Side-chain substitutions in an antibody Fv directed at a Peribacillus IDEAL domain-containing protein

A glutamate, set among the leucines, methionine and valine of a helix, was the most distinctive residue of the site. The target was an IDEAL domain-containing protein from Peribacillus, possibly one domain of it, and the binder was an antibody Fv. All structures and binding outcomes were computed, with none measured.

Target sequence: MSKKNSYTDLMKKTVMDRQKHNMNYMQNLFIDMLLNEVLLSHSLEKINVRIDHALDTKDEALFQQLSSEKAKLTKRLGT

Starting heavy and light chains: VH: EVQLVESGGGLVQPKGSLKLSCAASGFTLSYHTMNWVRQAPGKGLEWVARIMSKSRGGVTYYADSVKDRFTISRDDSQSMLYLQMNNLKTEDTAMYYCVRFLSNYWGQGTSVTVSS VL: DIQMTQSPASLSASVGETVTITCRASGNDVSLLAWFQQKQGKSPQLLVYNTDILLDGVPSRFSGSGSGTQYSLKINSLQPEDFGSYYCQHIQLNSSTFGGGTKLEIK

Predicted starting complex, target first:
Amino acid sequence: MSKKNSYTDLMKKTVMDRQKHNMNYMQNLFIDMLLNEVLLSHSLEKINVRIDHALDTKDEALFQQLSSEKAKLTKRLGT
Amino acid sequence: EVQLVESGGGLVQPKGSLKLSCAASGFTLSYHTMNWVRQAPGKGLEWVARIMSKSRGGVTYYADSVKDRFTISRDDSQSMLYLQMNNLKTEDTAMYYCVRFLSNYWGQGTSVTVSS
Amino acid sequence: DIQMTQSPASLSASVGETVTITCRASGNDVSLLAWFQQKQGKSPQLLVYNTDILLDGVPSRFSGSGSGTQYSLKINSLQPEDFGSYYCQHIQLNSSTFGGGTKLEIK
């Protein structure tokens, strides 16, 4: 009856746990990138609706403000 | 307005090839991750392929069921997305949708039928 | 690829009832989870992304929840326009999987 809880077995487990942690970290980074793309895209859709409204009501100040915000969001999406 | 219009579907024999196109308008395609999703008649949705935005290197990913047979590509200068389908099988029969990742922007679909 | 088990496959309910649709992931990896509604003959419509964030314009009677391997879509006070098919989507960078779908029919 040999025990399988040798020092070598403990070392293997520790390495496997670190590898799993690193994979989850990298997946988190990629998932955050994908989510940011989605959030920025939805924000652009909302601001476009507000821009159309500002044009329909001839609200020049609001139009200029929203156009500036749109430009900033578009730049963030393209990076 | 945002539009996605698929084309290139049709009837094809097993082991044949077909290239689907998706014309994108109303947005800058290069900023967006794009997908192909399919739906067999009377069945559920199945993700087929993804191509990341230009800023993320345009990296491609495939469902296991189509890997090594299908190739997703993009031409951002012409606002086109493509799906090259090779070695087609009867189980590839479906409506194919061009989709902007995780959005309400889906094309109307193009039908592919793989039959003898 | 992660397998998604969606249940029930079909569900009958009356207007005004509350229903819950569930998805179980085969793995416990970090992912995005989304819910779609598909009316017959139409393209799917996004309802919820990142587990519990409602897309603008989606009625507040829809709510998403879950973590790990268990996710749910709850529809309070069903309306006639809520009947159709529902799909969860489990999204990782290098893969994506839809659940098998739930057909929600009027009783």

Numbering ran sequentially along each chain shown. In the starting model, heavy Thr33 and Arg56 met that glutamate, target Glu37. The light chain and heavy CDR-H3 covered the hydrophobic face from target Phe30 to Leu39 and reached His42, Glu45 and Lys46, while heavy CDR-H1 and CDR-H2 touched the target's C-terminus. Each variant was compared with the parent, meaning the best design up to that point.

Heavy Y31D, in CDR-H1, was predicted to improve binding. The tyrosine had rested on target Leu77 and Gly78, whereas the shorter aspartate reached only Leu77. Heavy Arg56 gained a hydrogen bond to the target Thr79 backbone, so the benefit may have come from a neighbouring adjustment. This variant became the parent.

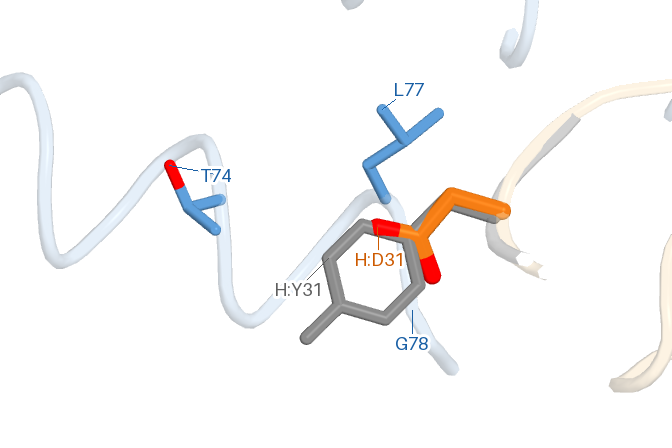
Heavy Y31D beside target Thr74, Leu77 and Gly78, with the old side chain gray, the new one orange and target residues blue. Throughout, dashed lines are the polar contacts of just the one model drawn; only those that persist from model to model count as bonds in the text.

Heavy F101V, in CDR-H3, came out behind in the prediction and was dropped. Phenylalanine had covered target Leu34 and Val38; valine touched Phe30 and Leu34. Heavy Arg50 picked up target Phe30, but heavy Met52 left Leu34 and heavy Thr33 lost its hydrogen bonds to Glu37. The smaller side chain apparently let the interface shift at the expense of that polar anchor.

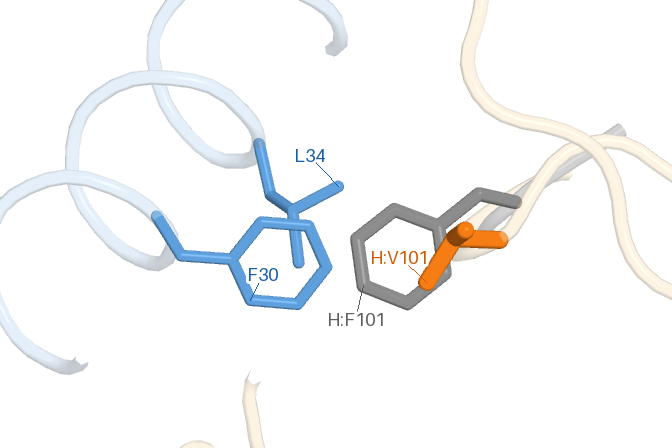
Heavy F101V with target Phe30 and Leu34, the old binder laid onto the new pose.

Light S31W with light Y49H was expected to hurt binding severely, and the parent was kept. Ser31, in CDR-L1, had only grazed target Ile31, while the framework residue Tyr49 had lain across target Leu35, Val38, Leu39 and His42. The variant could not be placed reliably, so added bulk at one position could not be separated from lost coverage at the other.

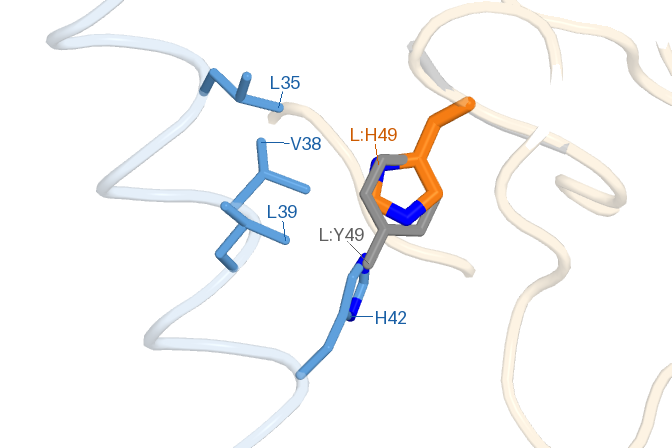
Light Y49H with target Leu35, Val38, Leu39 and His42, the variant laid onto the earlier design's pose.

For heavy S53K with heavy R56Y, both in CDR-H2, the predicted effect was positive. Serine had scarcely reached target Glu37, but lysine lay against it and hydrogen-bonded to the Leu77 backbone. Tyrosine kept the arginine's packing on target Met33 and bonded to that residue's backbone, while the bond to Thr79 passed from heavy position 56 to heavy Ser55. A long cationic side chain plausibly suited the acidic neighbourhood, and a ring the methionine, though neither was tested alone. Both were carried forward.

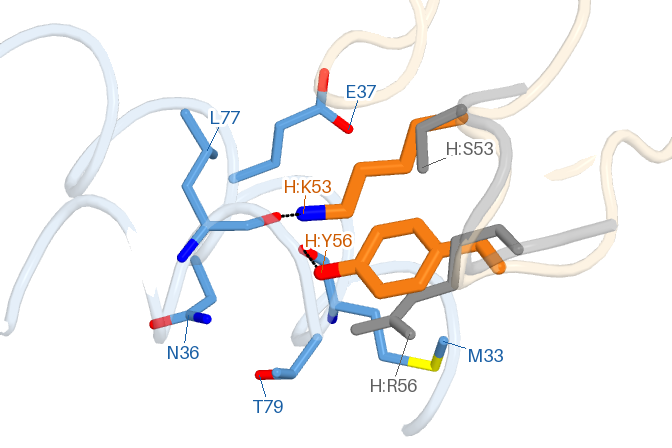
Heavy S53K and R56Y among target Met33, Asn36, Glu37, Leu77 and Thr79.

Light S31V was predicted to impair binding greatly and was discarded. Valine packed against target Ile31, which serine had only brushed, and light Leu93 gained target Met26, but light Val30 lost its hold on Ile31. The branched side chain may have displaced its neighbour, although this exchange hardly explained so large a penalty.

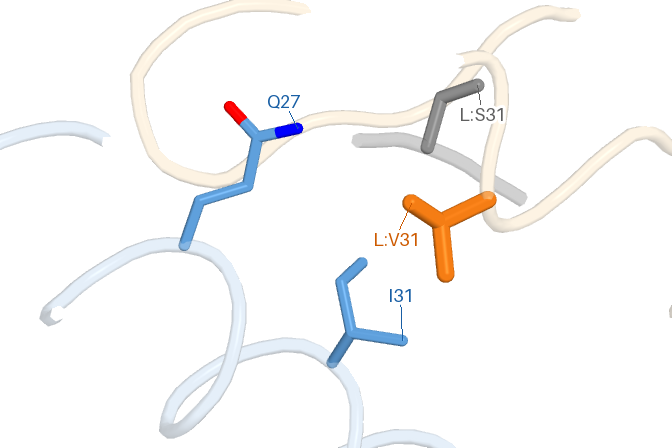
Light S31V near target Gln27 and Ile31.

Heavy Y105D, in CDR-H3, fell far behind the parent in the prediction and was rejected. Tyrosine had both packed on target Glu45 and hydrogen-bonded to it. No dependable pose emerged with aspartate, which probably lacked the reach and would have brought negative charge toward the glutamate.

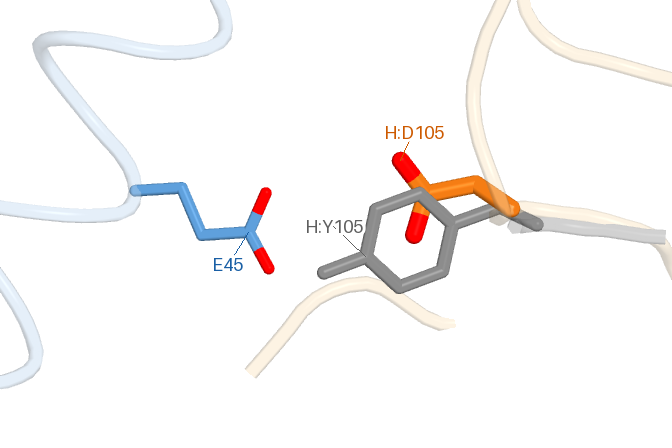
Heavy Y105D and target Glu45.

The pair heavy D31V and heavy S55N had a negative predicted effect and was not retained. Valine added target Gly78 to the aspartate's contact with Leu77. Asparagine still touched target Thr79, but its hydrogen bond went to the backbone of Gly78 instead of Thr79. The shifted bond may have been less favorable, though either substitution could have been responsible.

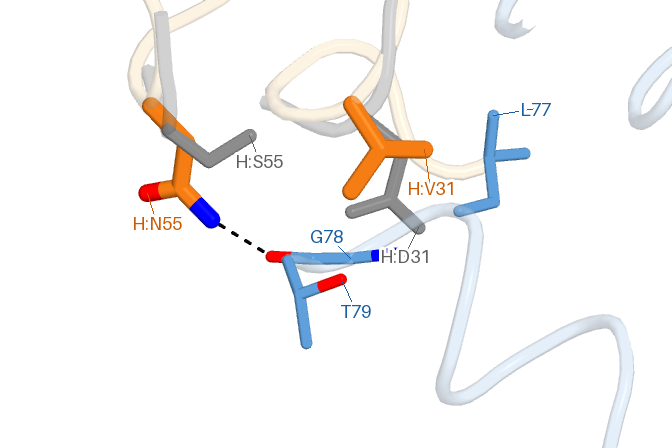
Heavy D31V and S55N beside target Leu77, Gly78 and Thr79.

Heavy K53H together with light S31T was expected to hurt considerably, so the parent stood. Histidine reproduced the lysine's contacts with target Glu37 and Leu77, and threonine, like serine, hardly met target Ile31. Heavy His32 gained a hydrogen bond to target Ser41, while light Val30 again lost Ile31. Reduced positive charge near Glu37 and branching at light position 31 were both possible causes.

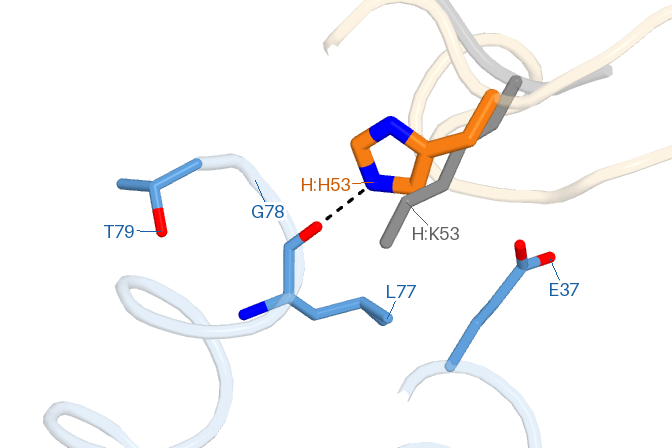
Heavy K53H with target Glu37, Leu77, Gly78 and Thr79.

Heavy D31Y, a return to the starting residue, came out ahead in the prediction and became the parent. The ring covered target Leu77 and Gly78, where aspartate had touched Leu77 alone. Because the opposite substitution had been favored earlier, the preference seemed to depend on context, perhaps on the intervening changes at heavy positions 53 and 56.

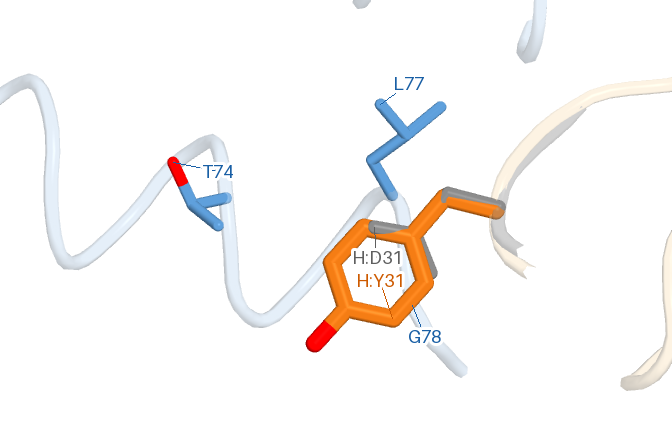
Heavy D31Y beside target Thr74, Leu77 and Gly78.

Light Y49K was predicted to impair binding sharply and was set aside. In the parent, the tyrosine spanned target Leu35, Val38, Leu39 and His42 and also hydrogen-bonded to the histidine. The lysine variant's position on the target was uncertain. A narrow, charged side chain was presumably a poor cover for this largely hydrophobic patch.

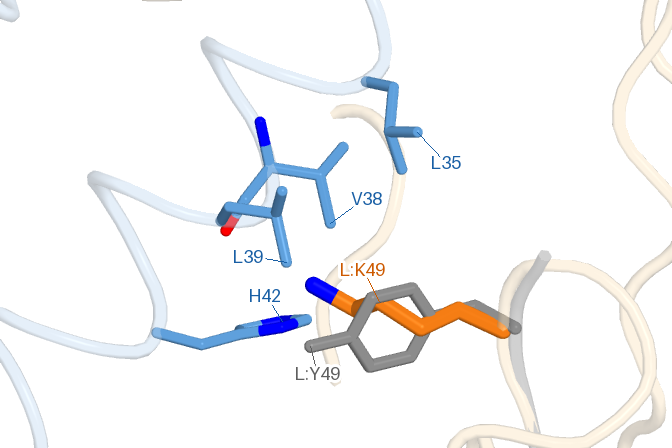
Light Y49K with target Leu35, Val38, Leu39 and His42, the variant laid onto the earlier design's pose.

With heavy T33V, in CDR-H1, the predicted effect was strongly negative, and threonine was retained. It had hydrogen-bonded to target Glu37 through both side chain and backbone; valine lost these bonds and leaned on target Met33. Heavy Arg50 and Met52 gained target Phe30, while heavy Ser55 lost its packing on Thr79 and heavy Tyr56 its bond to Met33. Since valine resembles threonine in shape, the hydroxyl probably held this region in register.

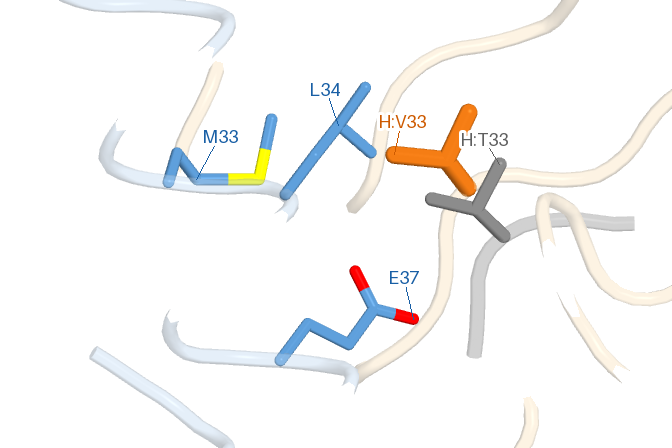
Heavy T33V among target Met33, Leu34 and Glu37.

Heavy S103H combined with light N50L came out far behind in the prediction and was abandoned. Ser103, in CDR-H3, had lain at the fringe of target His42, and Asn50, in CDR-L2, had rested on target Leu35. Leucine might have seemed a natural partner for Leu35, but the model settled on no reliable arrangement, leaving the cause unresolved.

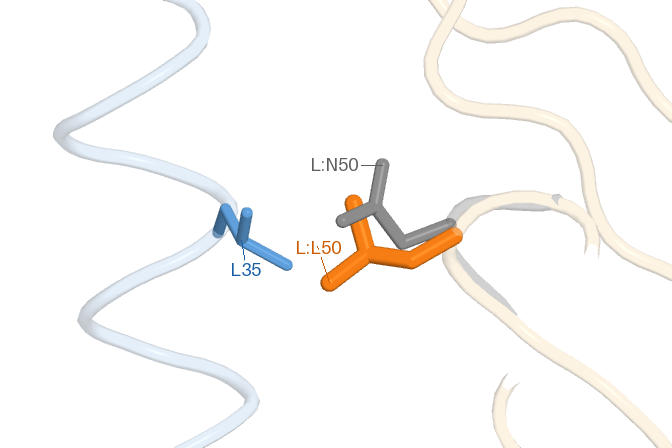
Light N50L and target Leu35, the variant laid onto the earlier design's pose.

Light L55Y, in CDR-L2, left predicted binding essentially unchanged and was not adopted. Tyrosine preserved the leucine's contact with target His42 and added a hydrogen bond to Glu45, but heavy Tyr105 lost its own bond to that glutamate. One donor appeared simply to have replaced another.

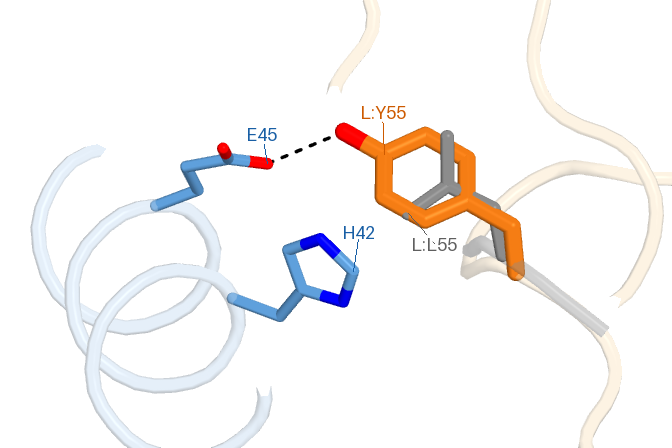
Light L55Y with target His42 and Glu45.

Light Y49H on its own was expected to hurt, and the parent was kept. Histidine still touched target Val38 and His42 but gave up Leu35, Leu39 and the hydrogen bond to His42. The backbone bond between heavy Leu102 and target His42 also disappeared. The smaller, more polar ring seemed to do only part of the tyrosine's work.

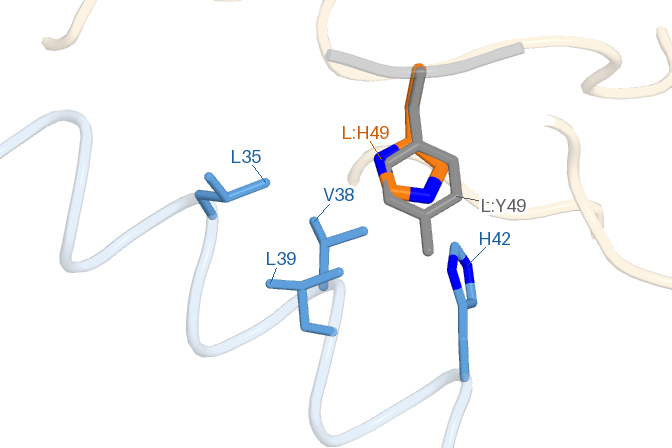
Light Y49H against target Leu35, Val38, Leu39 and His42.

Heavy S55R carried a large predicted penalty and went no further. Like serine, arginine packed on target Thr79 and hydrogen-bonded to its backbone. The contacts therefore did not explain the result.

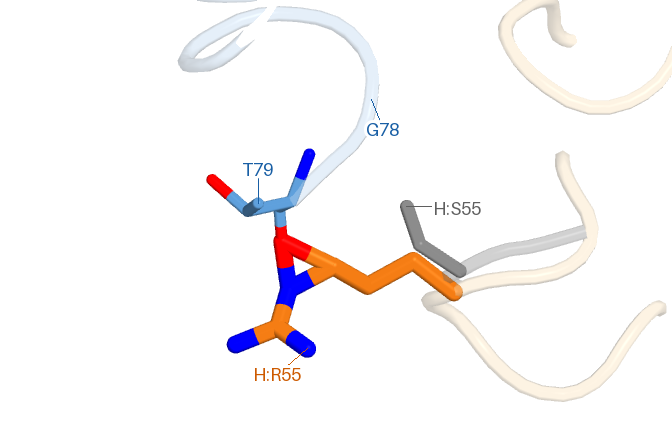
Heavy S55R beside target Gly78 and Thr79.

Light D56N with light I91Y was predicted to impair binding substantially, leaving the parent in place. In CDR-L2, neutral asparagine stayed against target Lys46 but lacked the aspartate's salt bridge. In CDR-L3, isoleucine had skimmed target Ile31, whereas tyrosine found no steady partner, and light Val30 lost target Asn28 and Ile31. The missing charge and the added bulk could each have contributed.

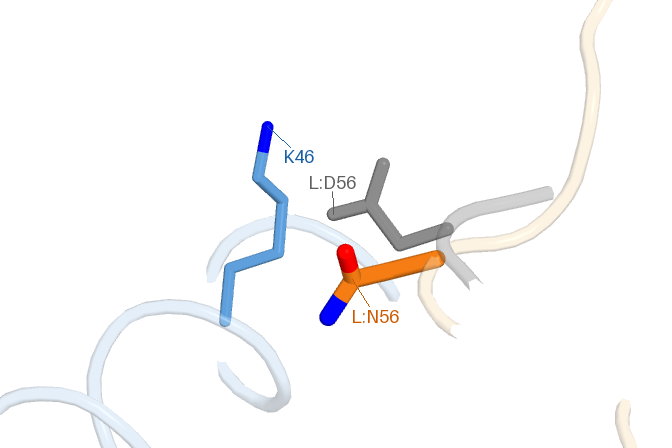
Light D56N and target Lys46.

Heavy F101V with light V30R was expected to help. Light Val30, in CDR-L1, had touched target Asn28 and Ile31; arginine kept Ile31 and formed a salt bridge with Asp32. Heavy Val101 held target Leu34 but released Val38. Around it, heavy Arg50 gained target Phe30, heavy Met52 moved from Leu34 to Phe30, and light Leu32 gained Leu34. This time the Thr33 bonds to target Glu37 survived. F101V alone had hurt an earlier parent, which suggested a role for the new salt bridge, but V30R was never isolated. Both substitutions were carried forward.

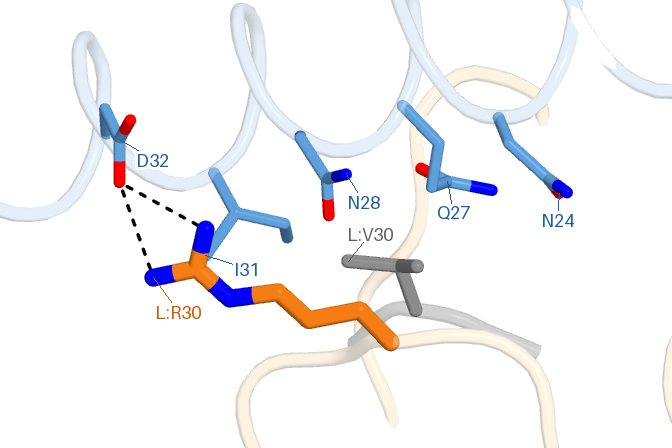
Light V30R among target Asn24, Gln27, Asn28, Ile31 and Asp32.

Heavy S55T with light Y49R came out behind in the prediction and was not kept. Threonine matched the serine's contacts with target Thr79. Arginine only skirted target Val38 and Leu39, leaving Leu35 and His42 as well. Heavy Thr33 and Lys53 lost packing on target Leu34 and Glu37, respectively, and heavy Leu102 lost its bond to His42. Removal of the ring was the likelier cause, although the pair was not separated.

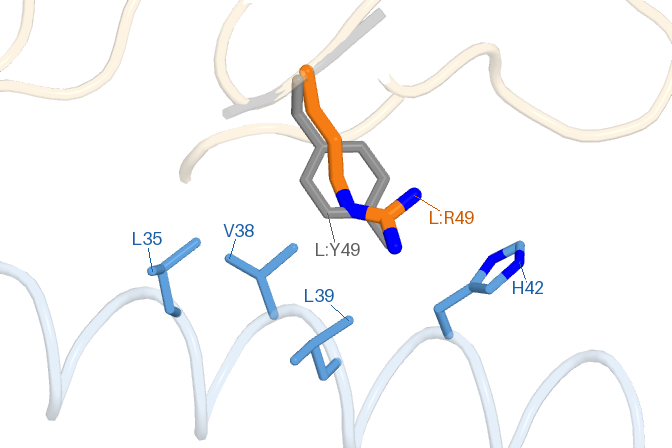
Light Y49R against target Leu35, Val38, Leu39 and His42.

The best design overall carried heavy S53K, R56Y and F101V and light V30R, with heavy position 31 back at tyrosine. It came out far ahead of the starting design in predicted binding, and its interface was modelled with confidence.

Final heavy and light chains: VH: EVQLVESGGGLVQPKGSLKLSCAASGFTLSYHTMNWVRQAPGKGLEWVARIMKKSYGGVTYYADSVKDRFTISRDDSQSMLYLQMNNLKTEDTAMYYCVRVLSNYWGQGTSVTVSS VL: DIQMTQSPASLSASVGETVTITCRASGNDRSLLAWFQQKQGKSPQLLVYNTDILLDGVPSRFSGSGSGTQYSLKINSLQPEDFGSYYCQHIQLNSSTFGGGTKLEIK

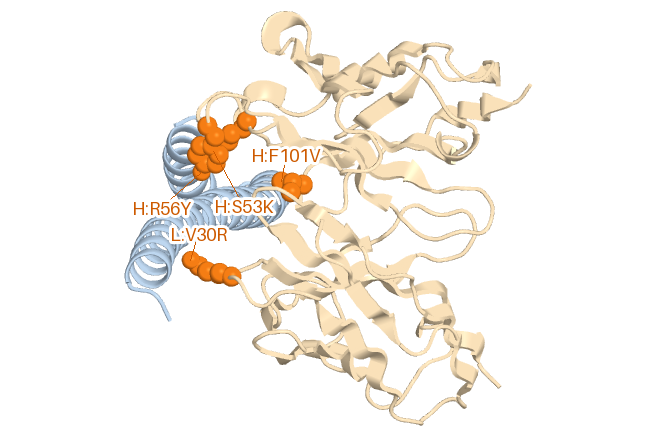
The whole final complex, with the target pale blue, the binder pale orange and side chains that differ from the start as orange spheres.

Taken together, the predictions favored hydrophobic cover along the target helix, held in place by specific polar partners. The clearest preferences were for tyrosine at light 49 over target Leu35, Val38, Leu39 and His42, the threonine hydroxyl at heavy 33 for Glu37, and tyrosine at heavy 105 for Glu45. With support only from paired substitutions, they also favored lysine at heavy 53 beside target Glu37, tyrosine at heavy 56 on Met33, arginine at light 30 for Asp32 and aspartate at light 56 for Lys46. The choices of tyrosine at heavy 31 and valine at heavy 101 appeared to depend on the rest of the design.

The predictions disfavored smaller rings or charged residues at light 49, loss of the hydroxyl at heavy 33, and an acid at heavy 105. Serine was best left at light 31 and heavy 55, where every variant carrying a larger residue fell behind. An extra hydrogen bond to target Glu45 brought no predicted gain when it displaced an existing one.